# Nanobody recognition of a bacterial phage-related protein

The target, a phage-related protein from bacteria: MKREVWHMIILSIQEYDGLSEFELFLNKVSGKLAASICKKFHAYTELNDIYSCNSLKILKPKIWGYKGTIYKLRVDCGKESARVLFVKMANDNIVLLHGFVKKTRKTPSKDAKIAMANLERLKNNVEVTELPLTKYSF

The starting nanobody, numbered sequentially along its chain: EVQLLESGGGEVQPGGSLRLSCAASGFTFNRYAMHWYRQAPGKQREWVSTIRTDGSTYYAESVKGRFTISRDNAKNTLYLQMSSLRAEDTAVYYCARIKGYPPDSMVWGQGTLVTVKP

Predicted starting complex, target first:
């Protein structure tokens, strides 16, 4: 019988000392939106399941011209909405590649390109560290 | 250079206790979830326990209630307190953290042998 219980670890790219790249994003958005993002990921790590969320979509590889699967998670907080682009790792761990505040219906080309570039950085062994989800809770 | 150095293994009677340590260096220890794995002779390496950076802990069902994972971020050290040891706990125990890409890649320690004698 395979491992029964596994808890998802949420990871962020850590190229510089100090805050990881997704933490820098969280510090740039409103406190309520940052808390909503972290609360949503925290809930997924406790349930060990992100796949039953209706807010999850894929950045289509054919449309954007990349190899792999980048997921896009919608997070709403009042009138604000964010998108979190991420990839799945082994044992359902995930690496958050990029976040942006939603201003238009379509994914902006800039944000898709950032996520794709970060996927390539990850493939080239950029360091990742655990995102401290509870640090951003109210 | 990332290093993980396990210690504290040895021989113990059934029902006995051991405390394993893992000294970490070469990375910012408090930014990583840390794991214990074990590998019994002739078996695949299996997950034992995880501790997150916020202190949350998780255990394989086979060790729940008997093993306690902990960390001391000031000392860059991961611990596994093992109690009520059984013959099936005999294995080499490894400290690990996620390496990154590709999936399933981990940074491993050298291992420390735990033998539970009949």
């Amino acid at each position: 019988m395979k491992r029964e219980v596994w808890h998802m670890i949420i990871l962020s790219i850590q190229e510089y000392d100090g805050l990881s790249e997704f933490e820098l994003f969280l510090n740039k958005v409103s406190g309520k939106l940052a808390a909503s993002i972290c609360k949503k990921f925290h809930a997924y790590t406790e349930l060990n399941d992100i796949y039953s969320c209706n807010s999850l979509k894929i950045l289509k590889p054919k449309i954007w011209g990349y190899k792999g699967t980048i997921y896009k998670l919608r997070v709403d907080c009042g009138k604000e909405s964010a998108r979190v682009l991420f990839v799945k790792m082994a044992n359902d761990n995930i690496v958050l590649l990029h976040g942006f505040v939603k201003k238009t219906r379509k994914t902006p080309s800039k944000d898709a390109k950032i996520a794709m570039a970060n996927l390539e950085r990850l493939k080239n062994n950029v360091e990742v560290t655990e995102l401290p989800l509870t640090k951003y809770s109210f | 250079e990332v290093q993980l150095l396990e210690s504290g293994g040895g021989e113990v009677q059934p029902g006995g206790s051991l405390r394993l340590s893992c000294a970490a260096s070469g990375f910012t220890f408090n930014r990583y979830a840390m794991h214990w794995y074990r590998q019994a002779p002739g078996k695949q390496r299996e997950w034992v326990s995880t501790i997150r950076t916020d202190g949350s802990t998780y255990y394989a069902e086979s060790v729940k209630g008997r093993f306690t994972i902990s960390r001391d971020n000031a000392k860059n050290t991961l611990y596994l307190q093992m109690s009520s040891l059984r013959a099936e706990d005999t294995a080499v125990y490894y400290c690990a953290r996620i390496k990154g890409y590709p999936p399933d890649s981990m940074v491993w320690g050298q291992g420390t042998l735990v033998t539970v004698k009949p």

All structures and outcomes here were predicted by computation, and none was measured.

## 1. Arg52 to Thr

Changing the nanobody's Arg52 to Thr, in CDR2, increased predicted affinity over the starting design. Arginine had hydrogen-bonded to the target's Thr45 and Met8 backbone, whereas threonine only grazed target Ile9 and Glu130. The nanobody shifted, and its Arg31 exchanged a salt bridge with target Glu23 for a hydrogen bond to the target's Gly18 backbone.

Lost contacts do not explain a gain, but removing a long, charged side chain may have allowed a better overall fit. This mutant became the baseline.

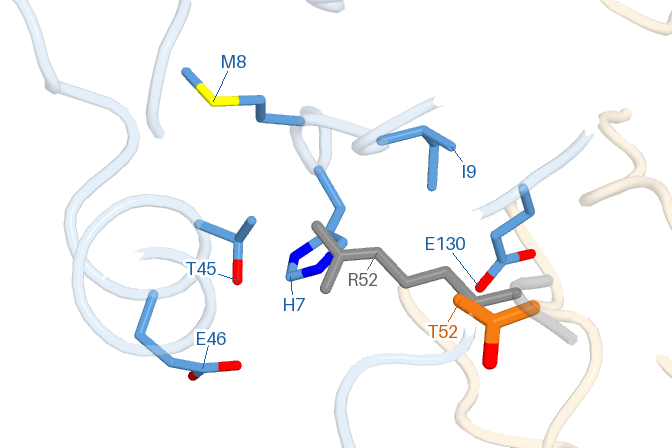
Arg52 to Thr, with the old side chain in gray, the new one in orange and target residues, including Met8, Ile9, Thr45 and Glu130, in blue. Dashes in these pictures mark polar contacts in a single prediction; the text goes by what most predictions agree on, which may be fewer bonds.

## 2. Thr53 to Ile

The neighboring CDR2 substitution, Thr53 to Ile, was expected to enhance affinity. Isoleucine gave up threonine's side-chain hydrogen bond to target Glu130, but kept the backbone bond and the packing against that residue, and also reached target Pro132. Nonpolar contact with the proline ring probably outweighed the lost bond. The substitution joined Thr52 in the baseline.

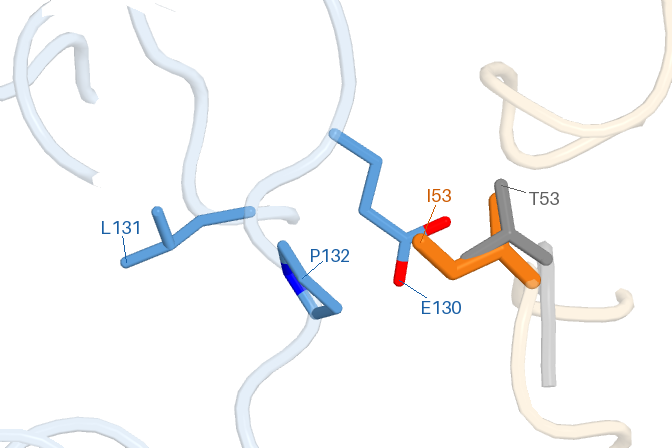
Thr53 to Ile beside target Glu130, Leu131 and Pro132.

## 3. Ile53 to Leu

With Ile53 to Leu, predicted affinity decreased sharply. Isoleucine had rested against target Glu130 and Pro132, but the mutant could not be placed reliably, leaving no contacts to compare. Leucine branches one carbon farther from the backbone than isoleucine or threonine, so the site may prefer a β-branched shape. Ile53 was kept.

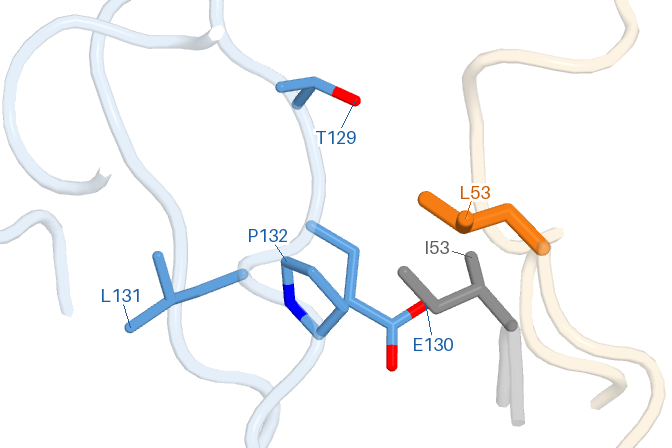
Ile53 to Leu with target residues Thr129 through Pro132.

## 4. Pro102 to Asn

In CDR3, Pro102 to Asn was predicted to boost binding. Proline, which cannot donate a hydrogen bond, had merely brushed target Ala90. Asparagine hydrogen-bonded to the target's Asn125 and Lys123 backbone.

Elsewhere in the nanobody, Lys99 formed a backbone-to-backbone hydrogen bond with target Val128, Tyr101 gained contact with target Val87, and Arg31 recovered its salt bridge with target Glu23. Release from proline's rigid ring may have helped the loop settle. Asn102 was carried forward with Thr52 and Ile53.

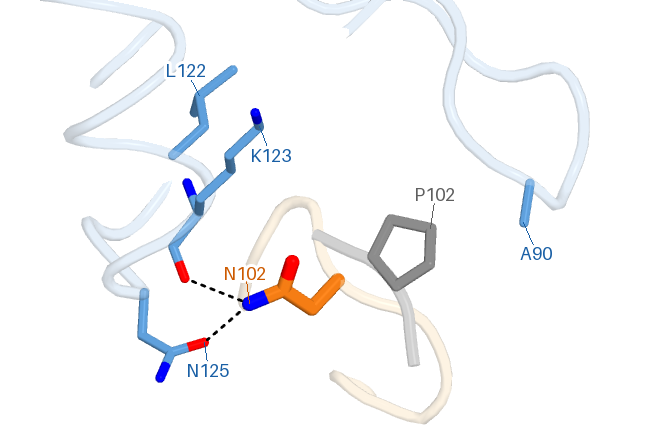
Pro102 to Asn near target Ala90, Lys123 and Asn125.

## 5. Tyr101 to Val

Tyr101 to Val, also in CDR3, was expected to reduce affinity. The tyrosine had lain against a hydrophobic patch formed by target Val87, Met89, Leu119 and Leu122. Valine, perhaps too short to cover that patch, sat instead against the target's polar Asn125 and Glu127.

Three other CDR3 links disappeared: the salt bridge from Arg97 to target Glu127, and the hydrogen bonds from Lys99 and Asn102 to the target backbone. The nanobody's Asp54 also approached the like charge of target Glu130. The baseline stood.

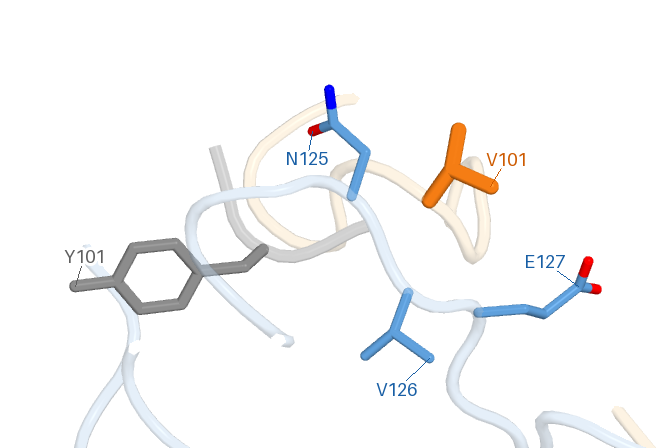
Tyr101 to Val near target Asn125, Val126 and Glu127, with the old nanobody laid onto the new pose.

## 6. Thr52 to Leu

The CDR2 substitution Thr52 to Leu left predicted affinity about the same. Leucine packed against target Ile9 and Glu130, which threonine had only skimmed. However, the nanobody's Ala33 lost contact with Ile9, and its Tyr58 lost a hydrogen bond to target Glu46. Gains and losses apparently balanced, and Thr52 stayed.

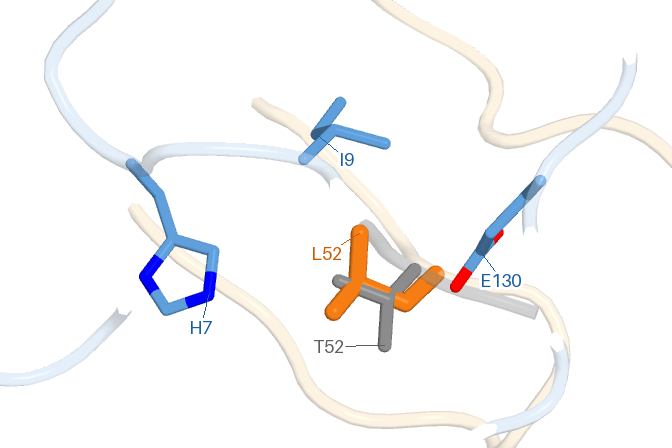
Thr52 to Leu among target His7, Ile9 and Glu130.

## 7. Tyr101 to Phe

Changing Tyr101 to Phe was predicted to diminish binding greatly. Of the target's hydrophobic patch, phenylalanine reached only Met89 and Leu122, and those lightly. The nanobody's Lys99 lost its bond to target Val128, and its Asn102 lost both hydrogen bonds.

Phenylalanine lacks only tyrosine's hydroxyl, which may have helped position the ring and loop. That group had no evident hydrogen-bond partner on the target, however, so the contacts did not fully explain the size of the loss. Tyr101 was retained.

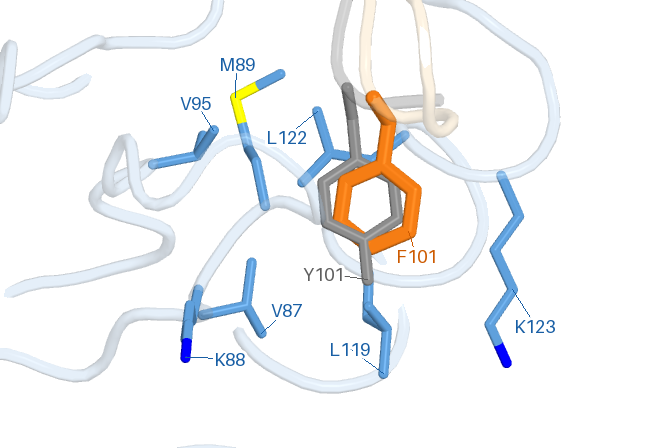
Tyr101 to Phe with target Val87, Met89, Leu119 and Leu122.

## 8. Asp54 to Leu

Asp54 to Leu, in CDR2, brought a large decrease in predicted affinity. Aspartate had lain against target Thr134, while the mutant had no dependable binding arrangement, so the cause remained uncertain. Aspartate often supports tight turns and tolerates exposure to water, and leucine may have served poorly in either role. The substitution was dropped.

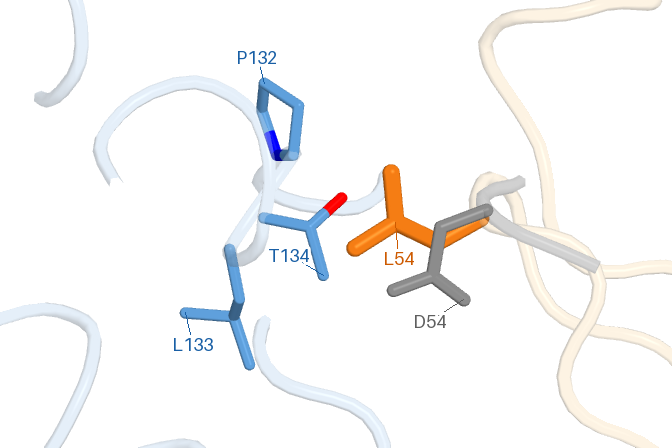
Asp54 to Leu near target Pro132, Leu133 and Thr134, with the mutant laid onto the earlier design's pose.

## 9. Arg31 to Tyr

In CDR1, Arg31 to Tyr was expected to reduce affinity substantially. Tyrosine preserved the packing against target Thr129 and the backbone bond with target Glu130, and added a hydrogen bond to the target's Gly18 backbone. It lost arginine's hydrogen bond to target Gln14 and, being neutral, could not form the salt bridge with target Glu23. The bond between nanobody Lys99 and target Val128 also vanished.

These losses probably acted together, since the first mutant had improved despite losing the same salt bridge. Arg31 remained.

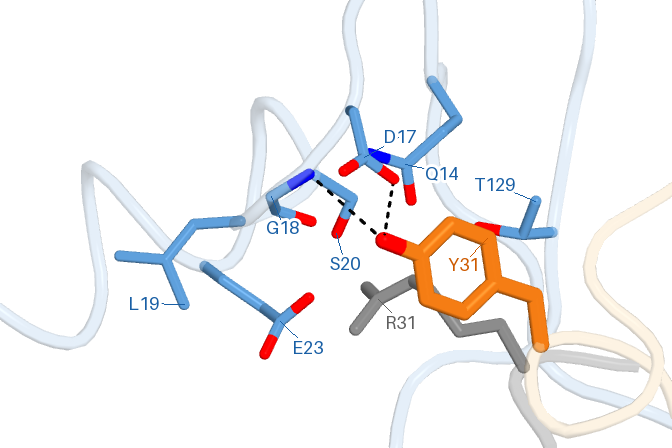
Arg31 to Tyr surrounded by target Gln14, Gly18, Glu23 and Thr129.

## 10. Asn102 to Trp

Predicted affinity hardly moved with Asn102 to Trp. Tryptophan kept a hydrogen bond to the target's Lys123 backbone and packed against that residue, but made no bond to target Asn125. The nanobody's Arg31 and Tyr32 lost hydrogen bonds to target Gln14 and Glu127, respectively.

The new packing may have offset these losses, and the bond to target Lys123, shared by two very different residues, seemed to matter more than size. The baseline kept Asn102.

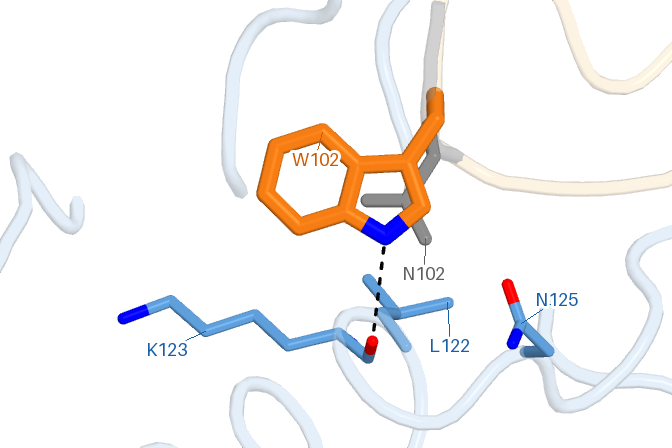
Asn102 to Trp beside target Leu122, Lys123 and Asn125.

## 11. Tyr101 to Met

The Tyr101 to Met substitution was predicted to diminish binding. Like valine, methionine left the hydrophobic patch for target Asn125 and Glu127, and the same three CDR3 links were lost. The loop rearranged so that its Gly100, rather than Lys99, paired with the target's Val128 backbone. A long, flexible, nonpolar chain apparently could not stand in for tyrosine, and it was not adopted.

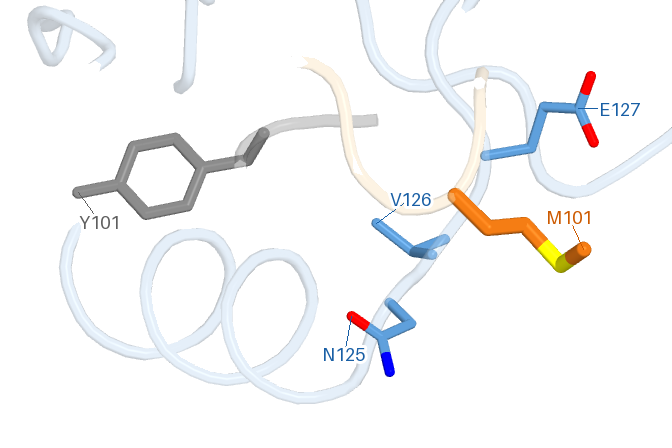
Tyr101 to Met near target Asn125, Val126 and Glu127, with the old nanobody laid onto the new pose.

## 12. Gly100 to Ser

Gly100 to Ser, in CDR3, had no appreciable effect on predicted binding. Glycine had made glancing contact with target Met89, Val126 and Val128, while serine lay against target Asn125 and hydrogen-bonded to it. Such a bond may add little when both partners must first give up bonds to water. Gly100 stayed in the baseline.

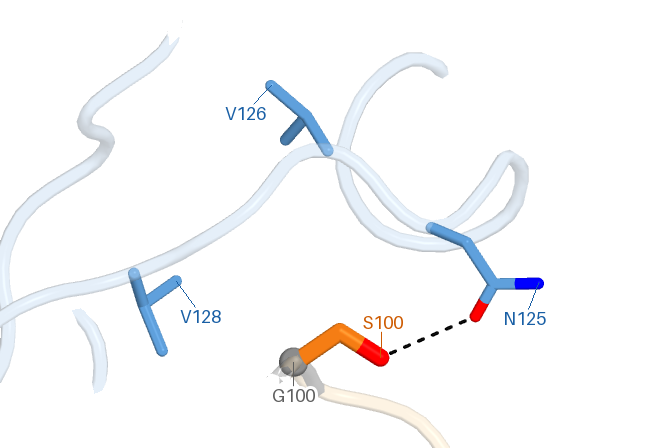
Gly100 to Ser with target Asn125, Val126 and Val128.

## 13. Gly100 to Arg

At the same position, Gly100 to Arg decreased predicted affinity steeply. No trustworthy complex emerged to show what replaced glycine's light contacts. Since serine had been tolerated, arginine's bulk or charge was a likelier cause than a strict need for glycine. The mutant was set aside.

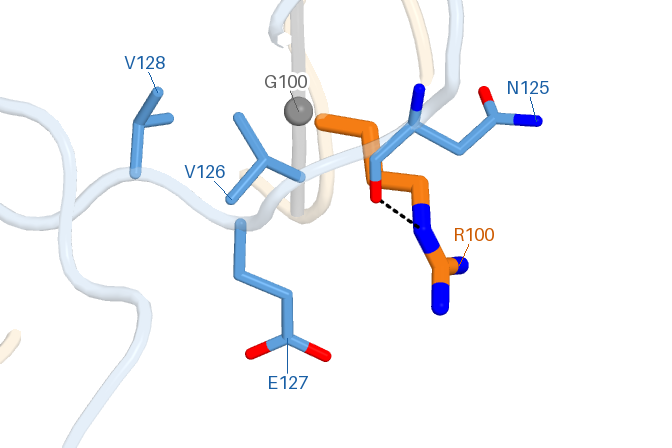
Gly100 to Arg alongside target residues Asn125 through Val128.

## 14. Tyr58 to Arg

The CDR2 substitution Tyr58 to Arg was expected to leave affinity essentially unchanged. Tyrosine had hydrogen-bonded to target His7 and Glu46 while resting against the histidine. Arginine kept that packing and formed a salt bridge with the glutamate, apparently an even exchange of polar interactions. Tyr58 was kept.

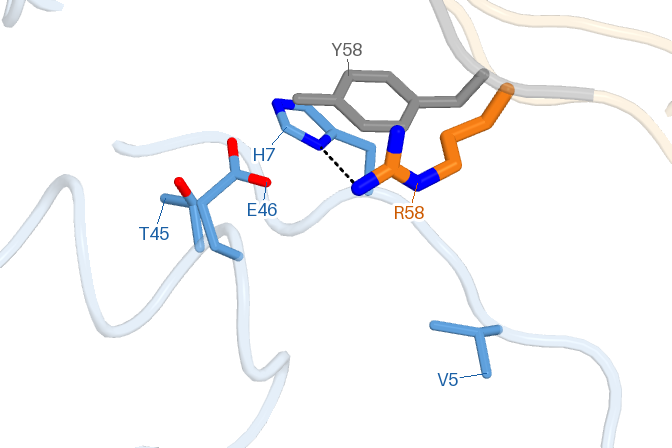
Tyr58 to Arg near target Val5, His7, Thr45 and Glu46.

## 15. Ala33 to Lys

Ala33 to Lys, in CDR1, was predicted to diminish binding severely. Alanine had set its methyl group against target Ile9 while its backbone hydrogen-bonded to target Glu130. The mutant's position on the target was too uncertain to interpret, but a long, charged chain may not have fitted beside the nonpolar isoleucine. Ala33 was retained.

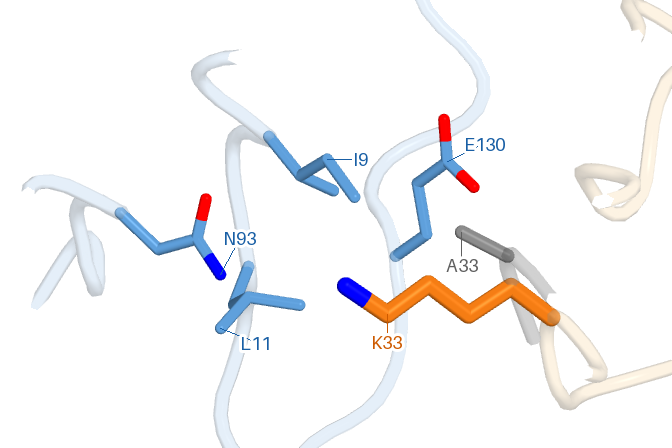
Ala33 to Lys among target Ile9, Leu11, Asn93 and Glu130.

## The final design and what the predictions favored

The best design combined Arg52 to Thr, Thr53 to Ile and Pro102 to Asn, and its predicted affinity was far higher than that of the starting nanobody.

Its sequence: EVQLLESGGGEVQPGGSLRLSCAASGFTFNRYAMHWYRQAPGKQREWVSTITIDGSTYYAESVKGRFTISRDNAKNTLYLQMSSLRAEDTAVYYCARIKGYNPDSMVWGQGTLVTVKP

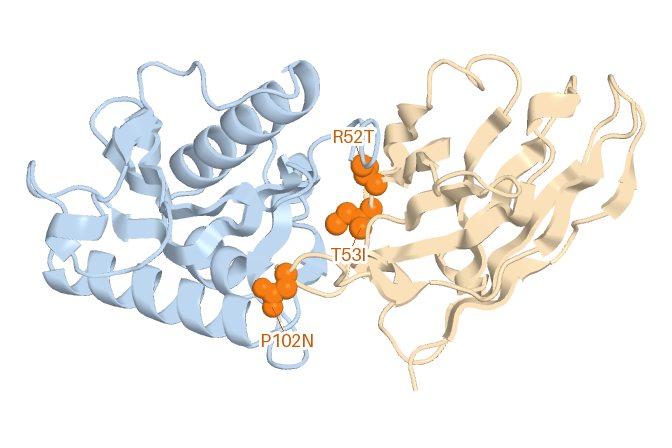
The whole final complex, with the target in pale blue, the nanobody in pale orange and the side chains that differ from the start as orange spheres.

In the confidently predicted interface, all three CDRs engaged the target stretch from Glu127 to Pro132, with nanobody residues 31, 33, 53 and 99 hydrogen-bonding through their backbones. The nanobody's Trp47 covered target Val5 and Trp6, its Ile98 met target Leu11, and its Tyr32 and Arg97 bonded to target Glu127, although these four binder positions were never varied.

The predictions favored a binder with tyrosine at 101 for the target's hydrophobic patch, arginine at 31 for target Gln14 and Glu23, and isoleucine at 53 against target Pro132. Other positions allowed a choice: uncharged threonine or leucine at 52, tyrosine or arginine facing target Glu46 at 58, and asparagine or tryptophan hydrogen-bonding to the target's Lys123 backbone at 102.

They disfavored long, positively charged side chains at 33, 52 and 100, leucine at 53 or 54, and proline at 102. Chemical resemblance was a poor guide at 53 and 101, where even the closest relatives of isoleucine and tyrosine were predicted to weaken binding greatly.